# Shaping a minibinder against very short patch repair protein

The starting design is a minibinder of 90 residues, with three helices and a long loop between the second and third. Its target is the bacterial very short patch repair protein. Helix 2 runs past the target's Arg10, Phe54 and Ile63, the loop reaches toward its Lys36 and Asn79, and helix 3 rests against its Trp55, Met64 and Trp72.

Target sequence: MQNIRSEGTRPELSIAKELRRRKIYFAKNVKTIIGKPDFVFRRKWVAVFVDSDFWHGHRTRCIMPKSNCGYWEEKIARNKQRDRQVTRTLKKDGWTVIRLWEKDIRRNLEKSIKKITGVL

Starting binder: SLAAEEARRERLVAEVRRLVPEAADIVDRLIESYRRFAEIVRRNEENGDGDDEDDELRSGSGSYSRADLELHGQHISQYLQQILAEAANQ

Co-folded model of the target and the binder:
Amino acid sequence: MQNIRSEGTRPELSIAKELRRRKIYFAKNVKTIIGKPDFVFRRKWVAVFVDSDFWHGHRTRCIMPKSNCGYWEEKIARNKQRDRQVTRTLKKDGWTVIRLWEKDIRRNLEKSIKKITGVL
Amino acid sequence: SLAAEEARRERLVAEVRRLVPEAADIVDRLIESYRRFAEIVRRNEENGDGDDEDDELRSGSGSYSRADLELHGQHISQYLQQILAEAANQ
């Protein structure tokens, strides 16, 4: 039985649905691995992150007064630095790390899936 | 409360749309900004206890909390109030 919901089009859910359709097994939302990747392929040592382009793409800070911009600019910069550190750490530990923007998944799901399957 | 803050923001949106129609694009972008941020926070809450103390090491969308969403909403309300104040001074 299928429920039609606007929430069912979330990019990370679209990835999960397509991987299941292709019978590609994964662990979802793994919290025991640094950065808590959205998808993990344990046998292949692949970690996948679905990143929000909204905050990382500077949109919010561009539309608000300067009095609010500094706070969000600093928060976004710290988050970007943490993302780089997480990626560096995982790669040092032998992981292949894939980062996908939500907008890219919405625009072309197949291309995003090929990035994942291309390293499996 | 969160419900009260949301109601206040909705009233400010309505006032800006009525009194400052030339700001309609900015208002639409602010509403979309809040909606997208709320979706990020909700996803984080659905995927586990978003108040985990090691959230500093969390990457991507999991780096933002309910408190961050509330602050973003407050910033939006502040900006809407500024727009109304500027229009009143024309």

All the structures and binding outcomes here come from computation, and none is an experimental measurement. Each candidate changes the binder and is compared with the parent sequence, the best design so far.

## The loop and helix 3

What happens with alanine in place of Ser63 and histidine in place of Tyr64? The pair is predicted to be damaging. In the parent, Ser63 hydrogen-bonds to the target's Arg82, while Tyr64 lies against its Trp55 and Lys75 and bonds to its Asn79. Losing these hydroxyl groups may matter, but the candidate cannot be placed reliably enough to tell.

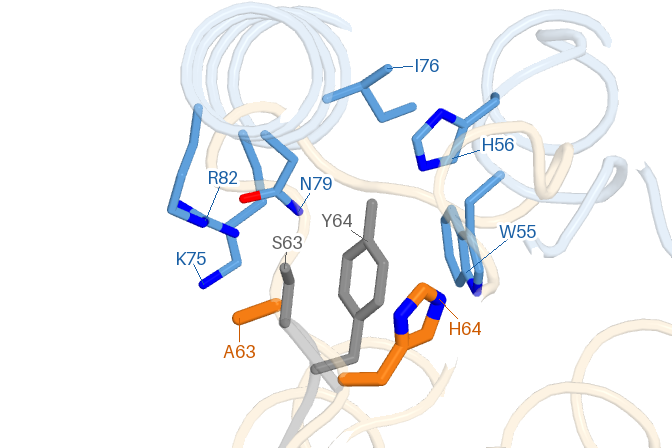
Histidine in place of Tyr64 and alanine in place of Ser63, overlaid on the parent's pose near the target's Trp55, Asn79 and Arg82, with old side chains gray, new ones orange and target residues blue. Here and below, any dashes link polar atoms that lie close in one sampled model; the description keeps to bonds found in a majority of the models.

How about tyrosine in place of both Glu56 and His75? This candidate scores below the parent, and its position is uncertain. Glu56 reaches the target's Arg82 through its backbone. His75 fits among the target's Met64, Asn68 and Trp72, hydrogen-bonding to the tryptophan, an arrangement a larger ring might upset.

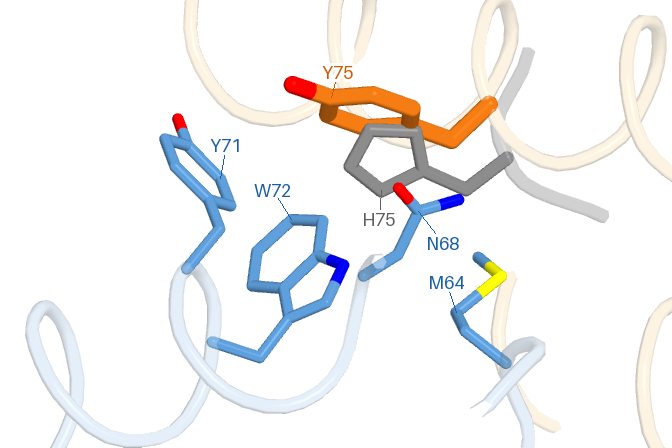
Tyrosine in place of His75, near the target's Met64, Asn68 and Trp72.

What about arginine in place of Glu6 and phenylalanine in place of His72? The candidate comes out ahead in the prediction and becomes the parent. Position 6 has no lasting target contact either way. Phe72 keeps the histidine's contacts with the target's Trp55 and Trp72 and adds its Met64. A nonpolar ring plausibly suits this greasy patch, although neither change is tested alone.

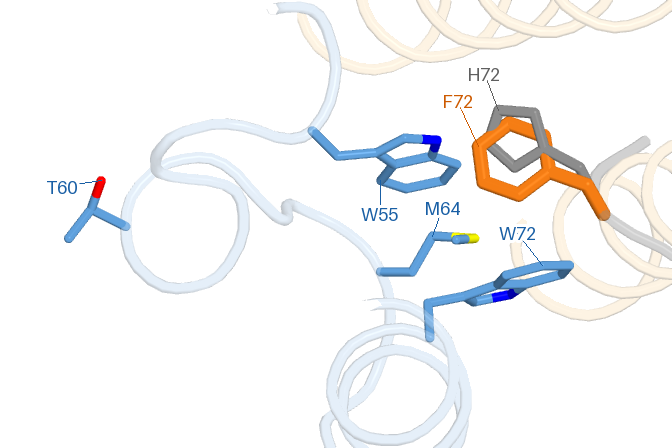
Phenylalanine in place of His72, near the target's Trp55, Met64 and Trp72.

## Helix 2 and the loop

What follows from leucine in place of Ile40 and glutamine in place of Arg42? The pair is predicted to be advantageous and is carried forward. Leu40 only grazes the target, whereas isoleucine rested on its Ser52 and Phe54. Gln42 removes a positive charge near the target's Arg10, perhaps easing repulsion, and the binder's Tyr79 gains a hydrogen bond to the backbone of the target's Ile63.

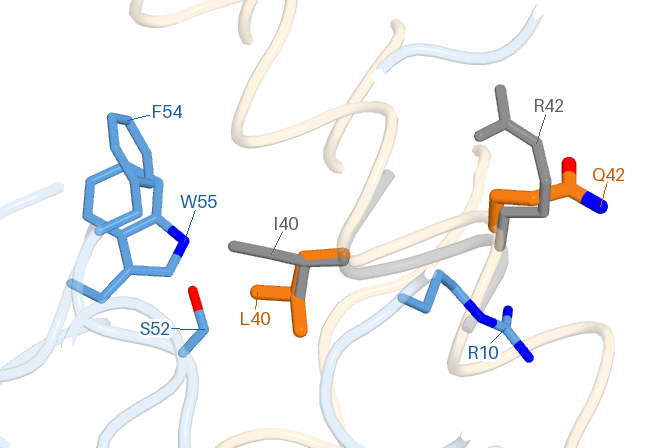
Leucine in place of Ile40 and glutamine in place of Arg42, near the target's Arg10, Ser52 and Phe54.

How does the binder fare with glutamine in place of Ser33 and proline in place of Tyr64? It scores above the parent and replaces it. Gln33 keeps serine's contact with the target's Phe54 and is long enough to reach its Ile63, hydrogen-bonding to the backbone there. Pro64 retains only the target's Trp55 from tyrosine's partners, but may stiffen the loop. The whole binder shifts, so the gain is hard to apportion.

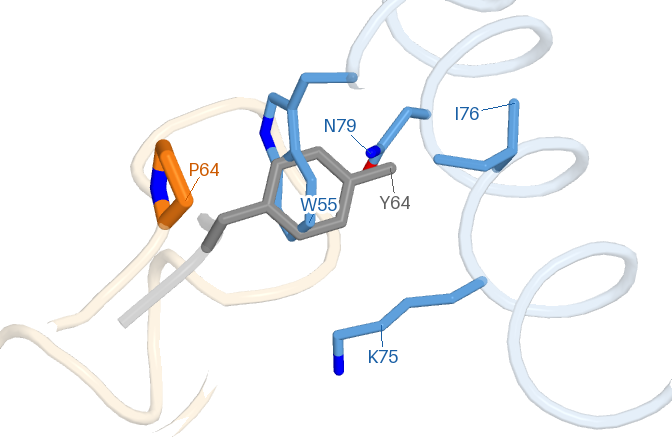
Proline in place of Tyr64, near the target's Trp55, Lys75 and Asn79.

What comes of histidine in place of Arg36, methionine in place of Phe37, isoleucine in place of Leu40 and arginine in place of Gly62? Together they come out ahead in the prediction, giving a new parent. His36 withdraws a positive charge from beside the target's Arg106, Met37 keeps the contacts with its Phe54 and Trp55, and Ile40 makes only light contact.

Where glycine hardly met the target, Arg62 forms salt bridges with its Asp38 and Asp51, lies against its Phe49 and His56, and hydrogen-bonds to His56 and the Val50 backbone. A long, positive side chain suits this acidic pocket, despite the target's nearby Arg99. The binder's Ser61 also gains hydrogen bonds to the target's Trp55 and Asn79. Arg62 looks influential, though the changes share the credit.

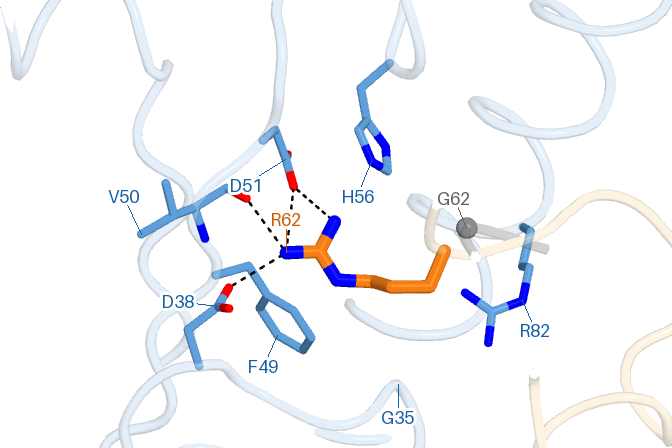
Arginine in place of Gly62, near the target's Asp38, Phe49, Asp51 and His56.

## The loop's acidic stretch

What is the effect of leucine in place of Asp49 and aspartate in place of Glu53? They are predicted to be tolerated, with no gain, so the parent stays. Leu49 trades a salt bridge with the target's Lys31 for simple contact with it. Either acid at position 53 just brushes the target's Lys36.

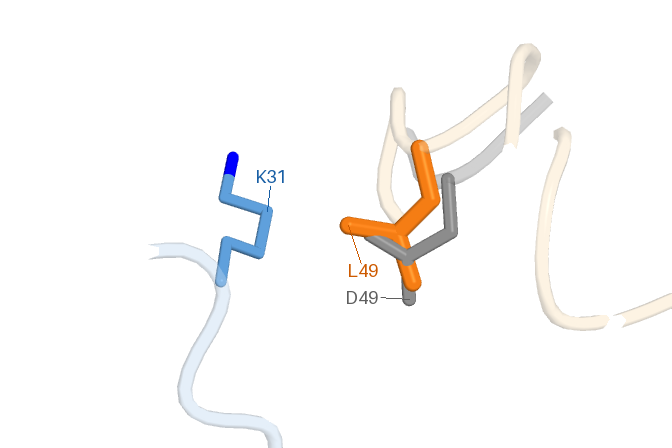
Leucine in place of Asp49, beside the target's Lys31.

And leucine in place of Asp49 with valine in place of Asp52? This candidate scores level with the parent. Salt bridges to the target's Lys31 and Arg82 give way to glancing contacts with its Asn29 and Lys36. Such bridges may be worth little when water competes for the charges.

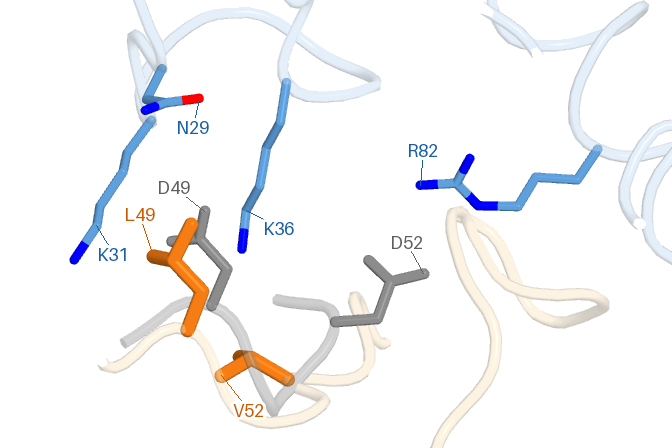
Valine in place of Asp52 and leucine in place of Asp49, near the target's Lys31, Lys36 and Arg82.

What if valine in place of Asp52 accompanies aspartate in place of Glu53? The prediction is again about even. The bridge to the target's Arg82 goes, and position 53 slips away from its Lys36, suggesting that this stretch contributes little.

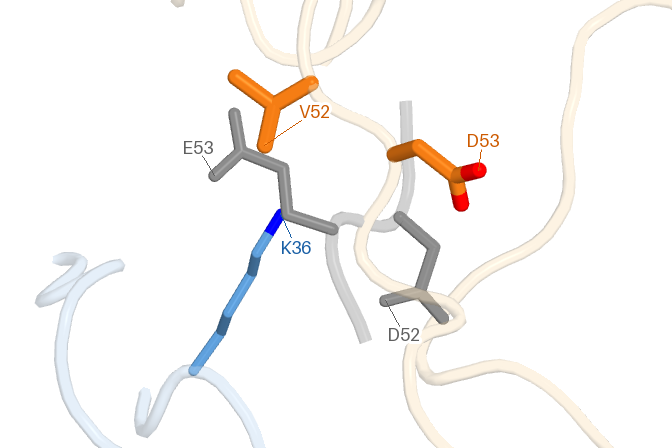
Valine in place of Asp52 and aspartate in place of Glu53, near the target's Lys36, with the parent overlaid on the new pose.

## Along helix 2 and across the interface

Where do leucine in place of Gln33 and aspartate in place of Glu39 lead? The candidate comes out behind in the prediction. Leu33 still touches the target's Phe54, but loses its Ile63 and has no amide to bond with that backbone. The shorter Asp39 loses glutamate's salt bridge to the target's Arg106. Either loss could be responsible.

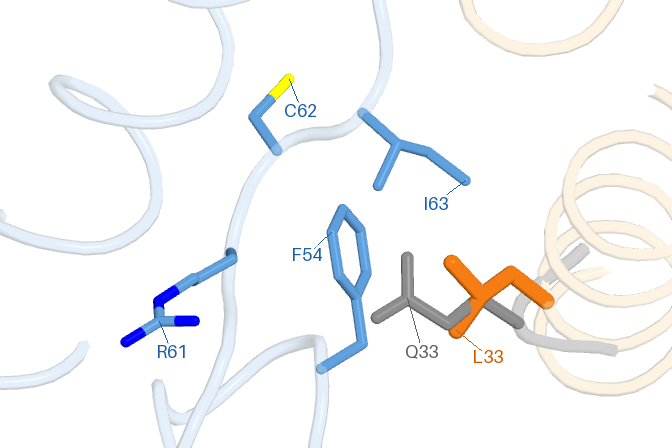
Leucine in place of Gln33, near the target's Phe54 and Ile63.

What about serine in place of Glu22 and aspartate in place of Glu53? The pair is predicted to be neutral. Position 22 makes no consistent target contact before or after, and position 53 still only skims the target's Lys36.

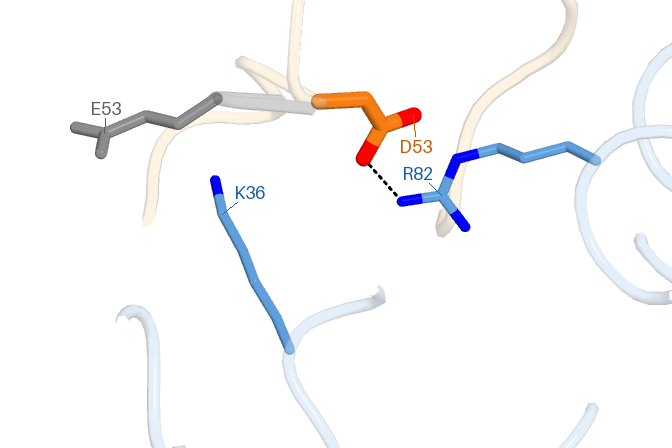
Aspartate in place of Glu53, near the target's Lys36 and Arg82.

How do isoleucine in place of Leu57 and asparagine in place of Tyr79 compare? They score alongside the parent, which is kept. Ile57 stays against the target's Arg82 while exchanging its Gln85 for Ile34 and Val86. Asn79 of the binder keeps tyrosine's contacts with the target's Pro65 and Lys66, and bonds to the Lys66 backbone as bonds to its Ser67 disappear. These exchanges may roughly cancel.

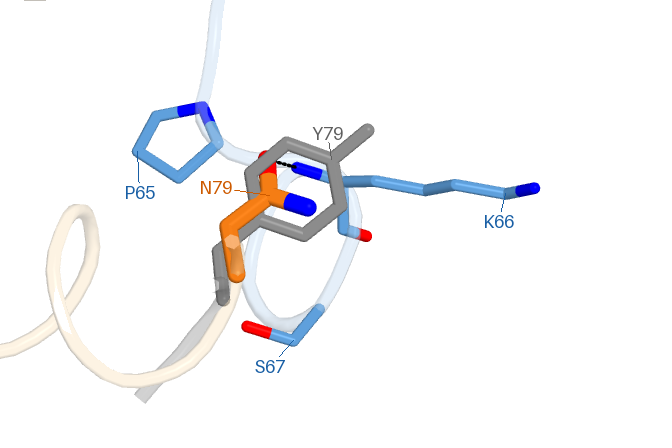
Asparagine in place of Tyr79, near the target's Pro65, Lys66 and Ser67.

What happens with serine in place of Gln33 and glycine in place of Arg62? Restoring these starting residues is predicted to be severely damaging. Ser33 no longer reaches the target's Ile63, and Gly62 empties the pocket at its Asp38 and Asp51. The binder shifts, and its Ser61 loses hydrogen bonds too. This suggests that one or both of the longer side chains anchor the interface.

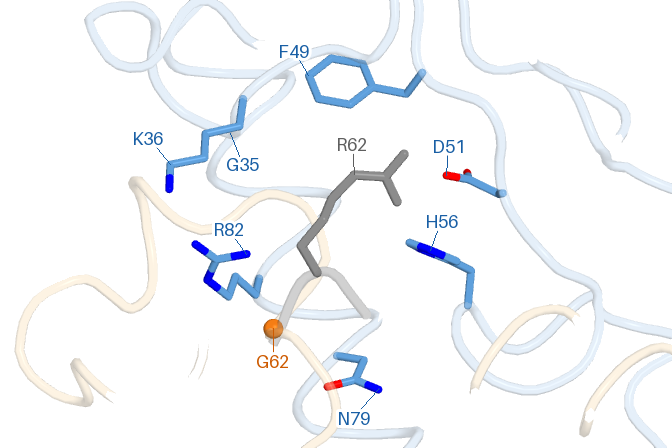
Glycine in place of Arg62, near the target's Phe49, Asp51 and His56.

What of threonine in place of Ile40 and serine in place of Gln82? These are predicted to be tolerated, without improving on the parent. Thr40 swaps faint contacts with the target's Ser52 and Glu102 for one with its Arg10, and Ser82 gives up a slight touch on its Ser67. Although the binder's His75 loses some contacts, both changed positions appear peripheral.

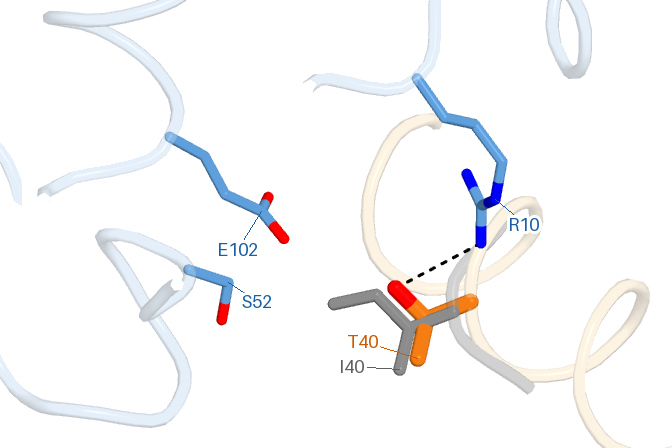
Threonine in place of Ile40, near the target's Arg10, Ser52 and Glu102.

## Around the target's Trp55 and Trp72

How does the design respond to tyrosine in place of Arg29 and glutamine in place of His75? It scores far below the parent. Arg29 normally lies against the target's Ile63, while His75 sits on its Asn68 and Trp72 and hydrogen-bonds to Trp72 and Ser67. Glutamine offers polarity without a flat ring, but with no dependable structure the cause remains open.

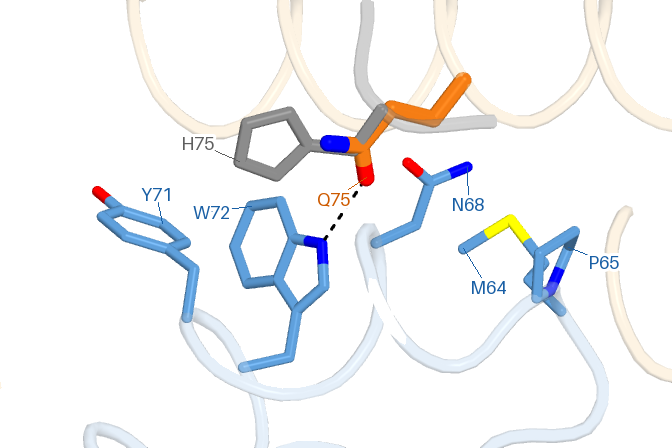
Glutamine in place of His75, near the target's Asn68, Tyr71 and Trp72.

What about leucine in place of Ser61 and threonine in place of Arg62? The candidate falls behind in the prediction. Leu61 gains contact with the target's Arg78 and keeps a backbone bond to its Trp55, but loses serine's other hydrogen bonds. Short, uncharged Thr62 cannot bridge to the target's Asp38 and Asp51, a likely part of the cost.

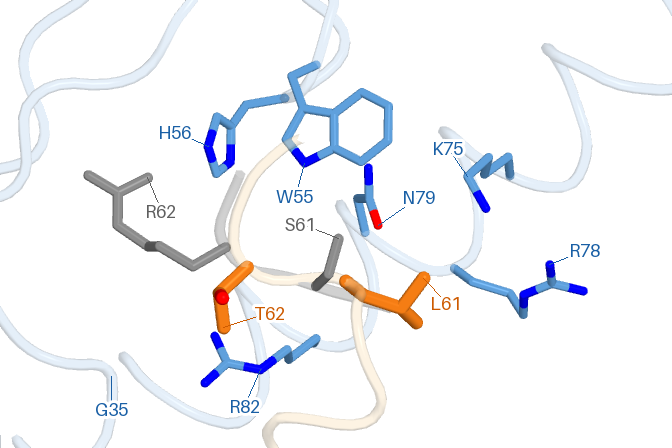
Threonine in place of Arg62 and leucine in place of Ser61, near the target's Trp55, His56 and Arg78.

What results from tryptophan in place of Asp49 and isoleucine in place of His75? The pair is predicted to be very damaging. Trp49 leans on the target's Lys31 without the salt bridge. Ile75 touches the target's Pro65, Asn68 and Trp72, but the hydrogen bonds to Trp72 and Ser67 vanish. Since position 49 accepted leucine, losing histidine is the likelier cause, though tryptophan's bulk could contribute.

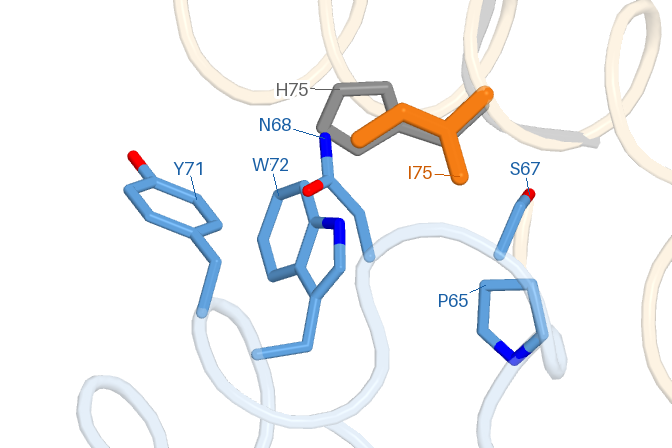
Isoleucine in place of His75, near the target's Ser67, Asn68 and Trp72.

And what of valine in place of Ile26, aspartate in place of Glu53, phenylalanine in place of Pro64 and histidine in place of Ala87? This candidate comes out far behind in the prediction. Asp53 and His87 make no lasting contact, and the smaller Val26 scarcely reaches the target's Ile63. Phe64 extends beyond the target's Trp55 to its Trp72 and Lys75, but the binder shifts and its Gln33 loses Ile63. Extra contact in one place may therefore cost a better fit elsewhere.

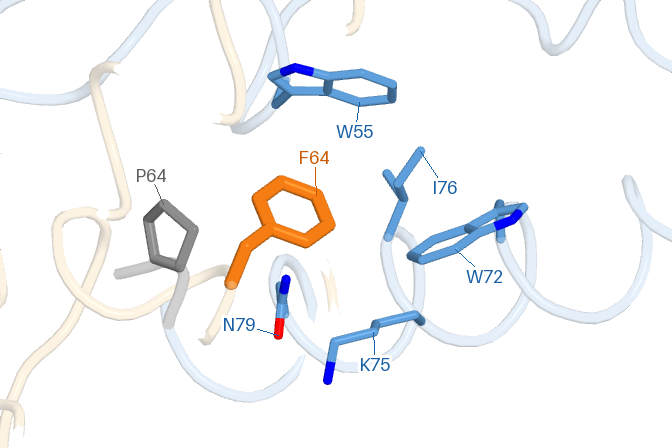
Phenylalanine in place of Pro64, near the target's Trp55, Trp72 and Lys75.

## What this target wants

The best design is the parent established when Arg62 arrived. It scores far above the start, with a confidently modelled interface. It carries Arg6, Gln33, His36, Met37, Gln42, Arg62, Pro64 and Phe72, with Ile40 restored.

Final binder: SLAAERARRERLVAEVRRLVPEAADIVDRLIEQYRHMAEIVQRNEENGDGDDEDDELRSGSRSPSRADLELFGQHISQYLQQILAEAANQ

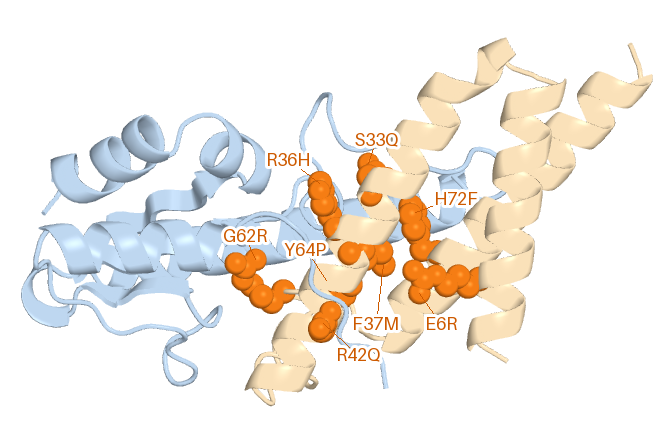
The final complex, with the target pale blue, the binder pale orange and side chains that differ from the start as orange spheres.

The predictions favor a long, positive side chain at binder position 62, reaching the target's Asp38 and Asp51, with a small hydrogen-bonding serine at 61. They favor glutamine at 33 to meet the target's Ile63 backbone, and histidine at 75 to combine ring contact with hydrogen bonding at its Trp72. Nonpolar Met37, Pro64 and Phe72 cover the target's aromatic patch of Phe54, Trp55 and Trp72. Because changes always come in groups, these preferences are inferences.

Binder positions 22, 40, 49, 52, 53, 57, 79 and 82 each accept some variation in the predictions. The things to avoid appear to be shortening Arg62, removing the amide of Gln33, replacing His75, and putting a bulky ring in place of Pro64.